The target is alkylmercury lyase.

Target sequence: MSQIEKYNSLDNTQQKIRISIMDMIIDKGSSVTLQEVTEYVSKKLNIEKEYIERTLQYFIYKNIMVVDGNSINFIYPVSALPTNHKVTLRDNRSFSAMCAIDAIGTSCTFNQDIKINSICSATGKEIEVIIKNEKIEYVNNPNLRVLHINLDKHLNWAASC

Starting binder sequence: GYSNFEFVALDEEYSYVALDPNGEIVALNKEEFKEFLVEYVKELKEEYPEYFKDKKFDKDEVIELLNDEGGIAYGEDDFTEDMLDELLKILN

The predicted pose of the binder on its target:
């Protein structure tokens, strides 16, 4: 929810840069480096490298993008690292989403119908969700729920009480 | 802090969820979940007796207590009336 607000505050050029990075990760199937992004996106969008570099730092600062050293591990909602949430796009490309909400939000991000394949966190059962017209069209289990878990509270509850 | 959103697809009999001490999601039947809630509240009272000593709780306050401390965002529909009644007996 709050990530959607950060995403929607980006100007048109920043959105194009973000989408380009997501496409690079999806096409590669793994993380990409800040240098690779700067070179590729600068050429693709015909934008100066210095502007791309500042935009990448802005994405990191706003937690839209997460890096480890020079490697981009995550750019909302796409994960370059494996997760339990696989999203399949209309062109049959697929990628990992960080959490259940990120997977669902992909339909808005890419403006298209999607399929989600995931795993029940409690039981290990396979989950399939089809989103059409930004709504859940099909679920393979009618008792599907999305749980909100705040692990920070759980791990620290004894100290705070 | 950080948060996480997880899919669960629960069996009808095992339709209640909790976090174990390691932060893993477990699916429980009604009786197991009630016991989990009872033990959780008893442990809180033992750990913080001065906080609970003069307090009277209503059902909404019990739900808020569980939601704030349990790590899962529970709503009213996650509890049966008999579960809340049992917890009120322990707290009040």
């Amino acid at each position: 929810m709050s990530q959607i607000e950060k995403y929607n505050s980006l100007d048109n050029t920043q959105q194009k840069i973000r989408i380009s990075i997501m496409d690079m990760i999806i096409d590669k199937g793994s993380s990409v480096t800040l240098q690779e992004v700067t070179e590729y996106v600068s050429k693709k969008l015909n934008i100066e490298k210095e502007y791309i570099e500042r935009t990448l730092q802005y994405f990191i600062y706003k937690n839209i993008m997460v890096v480890d050293g020079n490697s981009i591990n995550f750019i909302y909602p796409v994960s370059a690292l494996p997760t339990n949430h696989k999203v399949t796009l209309r062109d049959n490309r697929s990628f990992s989403a960080m959490c259940a909400i990120d997977a669902i939000g992909t339909s808005c991000t890419f403006n298209q119908d999607i399929k989600i394949n995931s795993i029940c966190s409690a039981t290990g059962k396979e989950i399939e969700v089809i989103i059409k017209n930004e709504k859940i069209e099909y679920v393979n289990n009618p008792n599907l729920r999305v749980l909100h878990i705040n692990l920070d509270k759980h791990l620290n509850w004894a100290a705070s009480c | 802090g950080y948060s996480n959103f997880e899919f669960v697809a629960l069996d009808e009999e095992y339709s209640y969820v909790a976090l174990d001490p390691n932060g893993e999601i477990v699916a429980l039947n009604k009786e197991e979940f009630k016991e989990f809630l009872v033990e959780y509240v008893k442990e809180l009272k033992e750990e913080y007796p001065e906080y609970f000593k003069d307090k009277k709780f209503d059902k909404d306050e019990v739900i808020e207590l569980l939601n704030d401390e349990g790590g899962i965002a529970y709503g009213e529909d996650d509890f049966t009336e008999d579960m809340l009644d049992e917890l009120l007996k322990i707290l009040n």

Every structure here is modelled, and every gain, loss or tie is a computed estimate rather than a measurement.

Is E6D, in the binder's first strand, likely to strengthen binding?

Prediction: Yes, likely, and the swap is carried forward. Both acids make a backbone hydrogen bond with target L147. The shorter aspartate gives up packing against target I149, while binder L19 and D20 also lose contacts. Since contacts are only lost, they do not explain the gain.

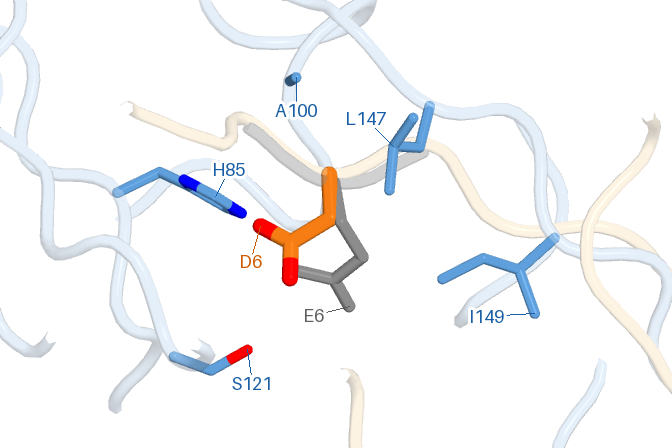
E6D near target L147 and I149, with the old side chain gray, the new one orange and target residues blue. These views use one predicted model apiece and draw its polar contacts as dashes; the description keeps to bonds found in a majority of the models.

True or false: with F5P and L10I, the binder no longer binds as well as the best design so far.

Prediction: True, it binds far less well, and no reliable complex emerges. Binder F5 normally rests against target C99, I101, V146 and H148 and bonds to the A100 backbone, whereas loop residue L10 only grazes the target. Proline lacks both the aromatic ring and a backbone NH, making it the likelier cause, though neither swap is tested alone.

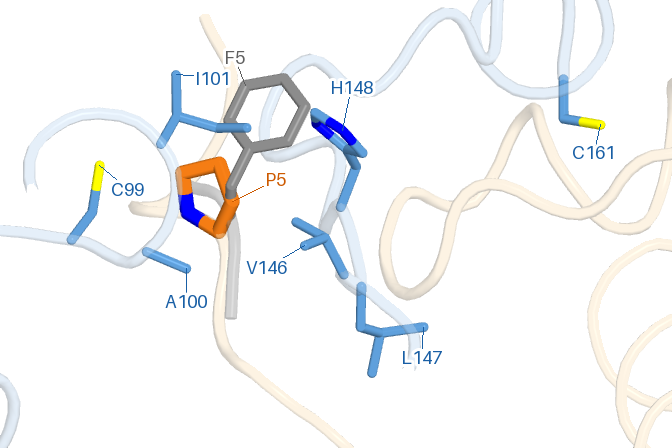
F5P with target C99, A100, I101, V146 and H148.

Would the N4Y mutant outcompete the best design so far for the target?

Prediction: Yes, plausibly it would, and the swap is kept. This first-strand position retains its backbone bond with target I149 and its contact with L151, and the tyrosine now lies against the I149 side chain too. Covering that hydrophobic surface may explain the gain. Elsewhere, binder D6 gains a hydrogen bond to target S121 and binder L19 regains its packing, though F5 loses touch with target C99.

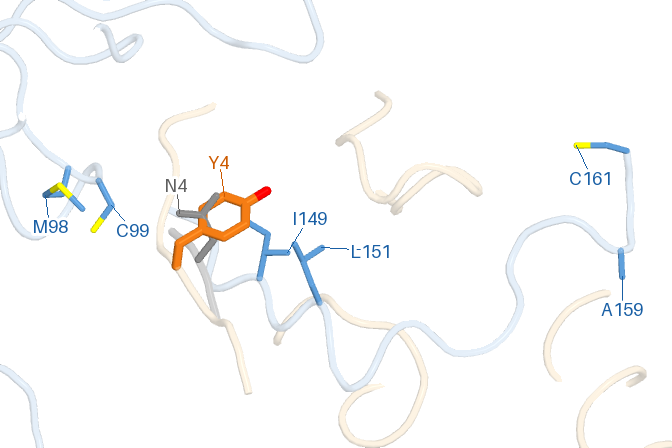
N4Y with target I149 and L151.

Are G23N and Y40L together likely to strengthen binding?

Prediction: Yes, likely, and both are carried forward. In the binder's third strand, G23 only brushes target L151 and H154, while asparagine has a side chain to set against L151. Position 40, in the first helix, makes no lasting target contact with either residue. The binder's first two residues lose backbone bonds to target D152, and Y4 leaves L151. Neither swap can be credited separately.

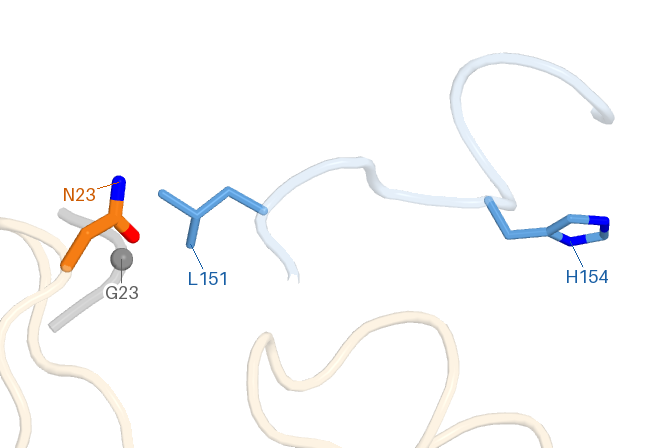
G23N with target L151 and H154.

True or false: with D6E, the binder no longer binds as well as the best design so far.

Prediction: True, it binds less well. The restored glutamate keeps the backbone bond with target L147, but its side chain bonds to target H85 instead of S121. The charge is unchanged, so this second comparison again suggests that the shorter acid fits better.

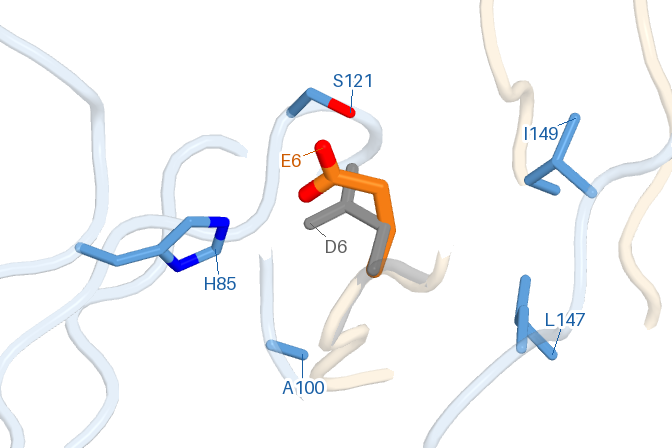
D6E with target H85, S121 and L147.

Would the F5R mutant outcompete the best design so far?

Prediction: No, plausibly it would lose. Arginine retains the backbone bond with target A100 and contacts with I101, V146 and H148, trading C99 for L147. A flexible, charged side chain probably suits this largely hydrophobic patch less well than a phenyl ring. New contacts from binder L44, Y48 and Y51 to target W157 do not compensate.

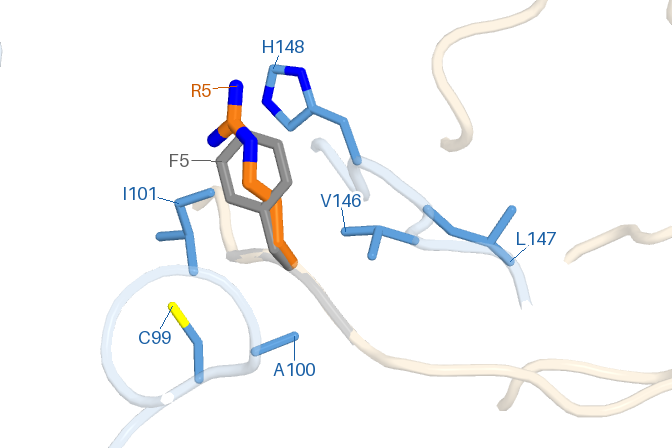
F5R with target C99, I101, V146, L147 and H148.

Is L19I, in the binder's second strand, likely to strengthen binding?

Prediction: No, probably neutral, so L19 stays. Isoleucine still meets target I149 and also reaches L151, while binder Y51, F52 and E69 pick up target W157. The two side chains are alike in size and hydrophobicity, which may be why either serves.

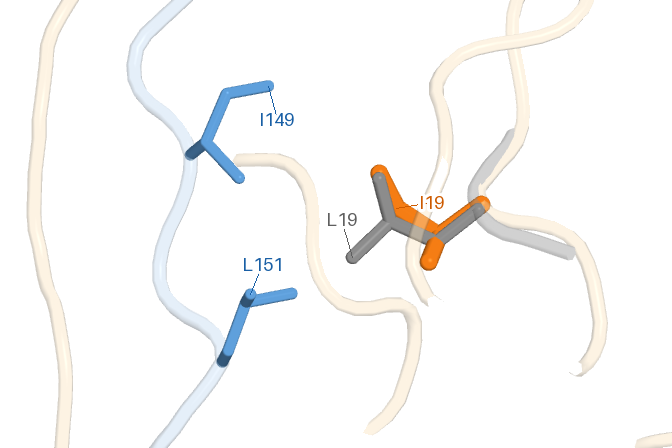
L19I with target I149 and L151.

True or false: with E69Q, the binder no longer binds as well as the best design so far.

Prediction: False; it binds about as well, and E69 stays. In the binder's third helix, glutamate lies against target K153 and L155 and bonds to the backbone of H154 and L155. Glutamine keeps the H154 bond and leans on target W157 instead. The negative charge appears dispensable.

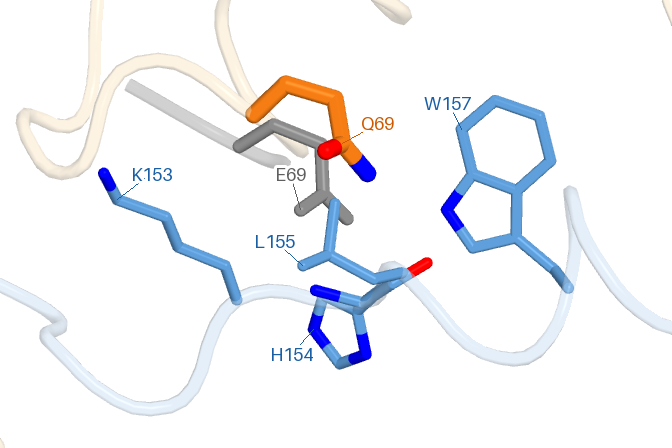
E69Q with target K153, H154, L155 and W157.

Would the L65I mutant outcompete the best design so far?

Prediction: Plausibly not; they look evenly matched, and L65 stays. Also in the third helix, the leucine just skims target L155, and isoleucine just skims W157. Such a marginal contact probably leaves little to gain or lose, even though binder Y51 and F52 now reach W157.

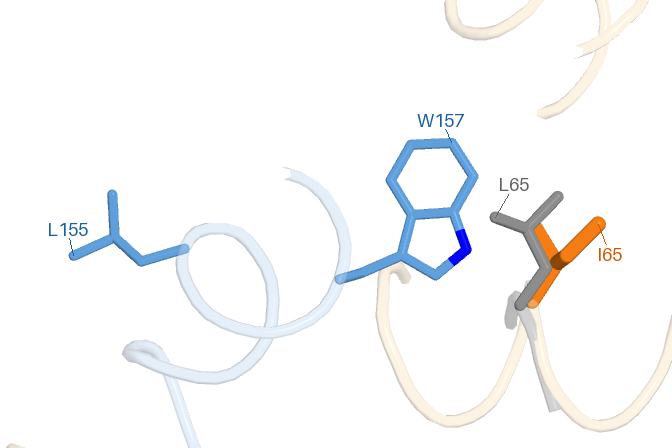
L65I with target L155 and W157.

Is A9E likely to strengthen binding?

Prediction: No, it probably weakens it greatly. Binder A9, in the loop after the first strand, nestles against target K125, I127 and N141 and makes a backbone bond to T123. Glutamate adds a contact with C120 and a hydrogen bond to N141, but loses the T123 bond. Despite the nearby lysine, a long, charged side chain may be hard to accommodate in this snug site.

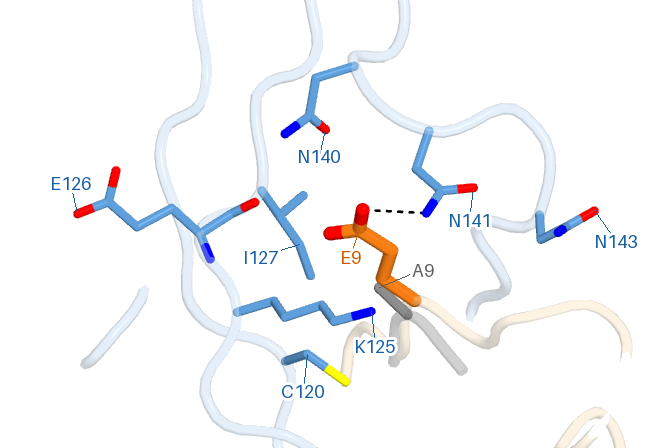
A9E with target C120, K125, I127 and N141.

True or false: with A9Y, the binder no longer binds as well as the best design so far.

Prediction: True, it binds less well. Tyrosine gains the same contacts with target C120 and N141 as glutamate, while preserving the T123 bond. That bond and the absence of charge may explain the smaller loss. Both larger residues add contacts yet fall behind alanine, which suggests that space is limited.

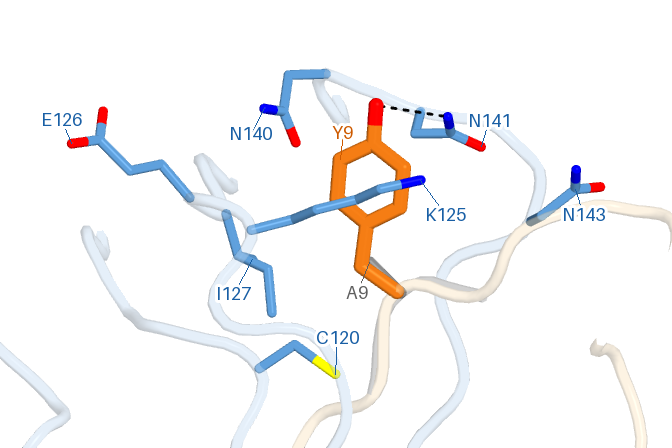
A9Y with target C120, K125, I127 and N141.

Would a mutant with F5W and D6L outcompete the best design so far?

Prediction: No, plausibly it would lose badly, and the model finds no convincing way to dock it. Tryptophan may be too large for the place F5 occupies beside target I101 and V146, and leucine cannot reproduce the side-chain bond from D6 to target S121. Either swap, or both, could be responsible.

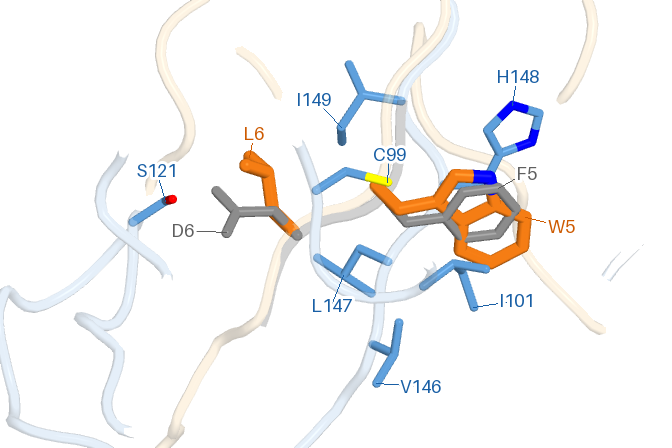
F5W and D6L with target I101, S121, V146 and L147.

Is D6H likely to strengthen binding?

Prediction: No, it probably weakens it greatly. Histidine keeps the bonds with target S121 and L147 and also presses against S121, to which binder F7 gains a backbone bond. However, binder A9 loses its hold on target T123 and K125. The ring may disturb the fit of that loop, and a bond to S121 alone does not seem to be enough.

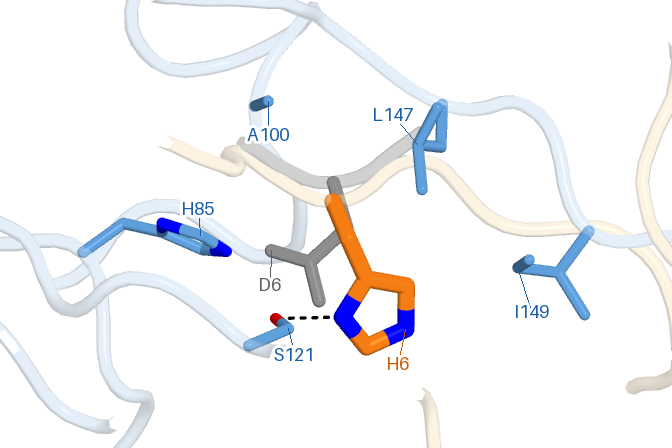
D6H with target S121 and L147.

True or false: with E69T, the binder no longer binds as well as the best design so far.

Prediction: False; it binds about as well, so the swap is not adopted. Threonine gives up target K153 and L155, bonds to H154 through its own backbone and touches W157, as binder L44 and Y48 now do too. As with glutamine, this part of the target seems able to settle into different, comparable arrangements.

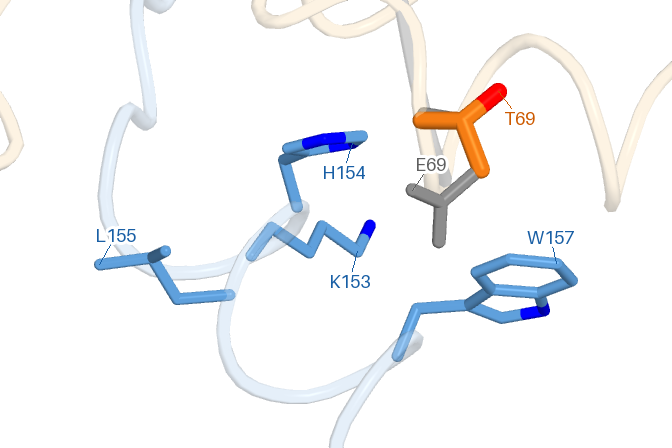
E69T with target K153, H154, L155 and W157.

Would a mutant with V8W and E69T outcompete the best design so far?

Prediction: No, plausibly it would lose by a wide margin. At the end of the binder's first strand, tryptophan retains valine's contacts with target C120, R145 and L147 and adds A122, while T69 again touches target W157. But binder L19 comes away from target I149, and binder I25 from L147. Since E69T alone is neutral, V8W is the likely cause, perhaps wedging the binder's neighboring strands off the target.

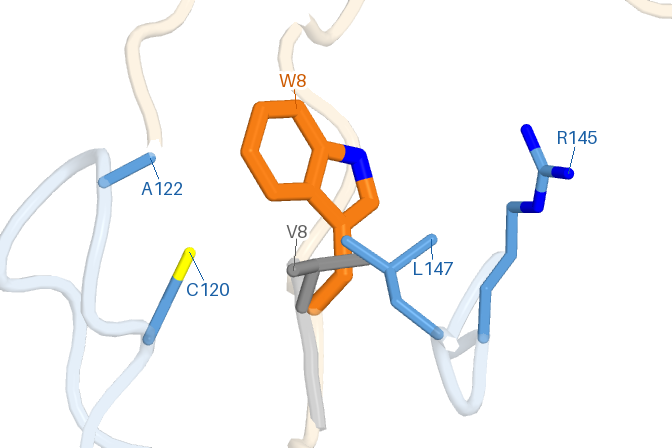
V8W with target C120, A122, R145 and L147.

Are V8A and A27N together likely to strengthen binding?

Prediction: No, they probably weaken it greatly, leaving no dependable model of the complex. Alanine removes much of the side chain that V8 sets against target C120, R145 and L147. Asparagine adds polar bulk in the binder's third strand, where A27 lightly touches target A122 and T123. A cavity or crowding could be to blame, but the two effects cannot be separated.

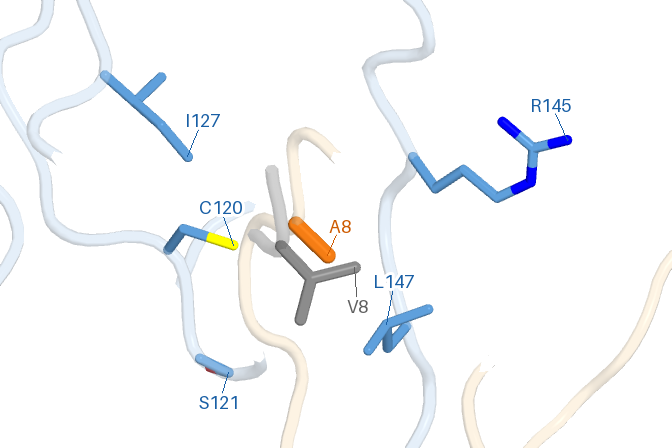
V8A with target C120, R145 and L147.

The best design overall carries N4Y, E6D, G23N and Y40L. It is predicted to bind far better than the starting binder, with a confidently modelled interface.

Final binder sequence: GYSYFDFVALDEEYSYVALDPNNEIVALNKEEFKEFLVELVKELKEEYPEYFKDKKFDKDEVIELLNDEGGIAYGEDDFTEDMLDELLKILN

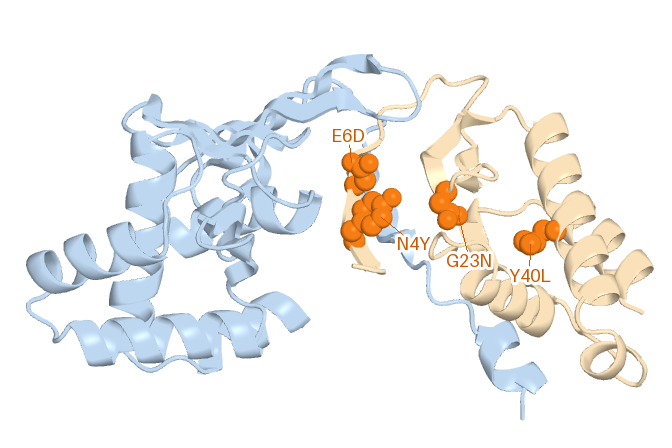
The whole final complex, with the target pale blue, the binder pale orange and side chains that differ from the start as orange spheres.

What does this target want from a binder?

The predictions favor a strand that pairs with the target's own, with binder positions 4, 6 and 8 bonding to the backbone of target I149, L147 and R145. Along it, they favor tyrosine at 4 over target I149, phenylalanine at 5 against I101 and V146, a short acid at 6 near S121, a compact hydrophobic valine at 8 and a small alanine at 9. Binder F7, never swapped, sits in a largely hydrophobic pocket that includes target I104, I116, I127 and L144.

Around this strand, hydrophobic binder residues V17, L19 and I25 cover target L147 and I149, and binder D11 and D78 form modelled salt bridges with target K125 and R145. The predictions tolerate isoleucine at binder positions 19 and 65 and glutamine or threonine at 69, but extra contacts with target W157 bring no evident benefit. They disfavor arginine at 5 and larger side chains at 6, 8 and 9, even when these add contacts. Proline or tryptophan at 5, leucine at 6 and alanine at 8 also look risky, though each is seen only alongside another swap.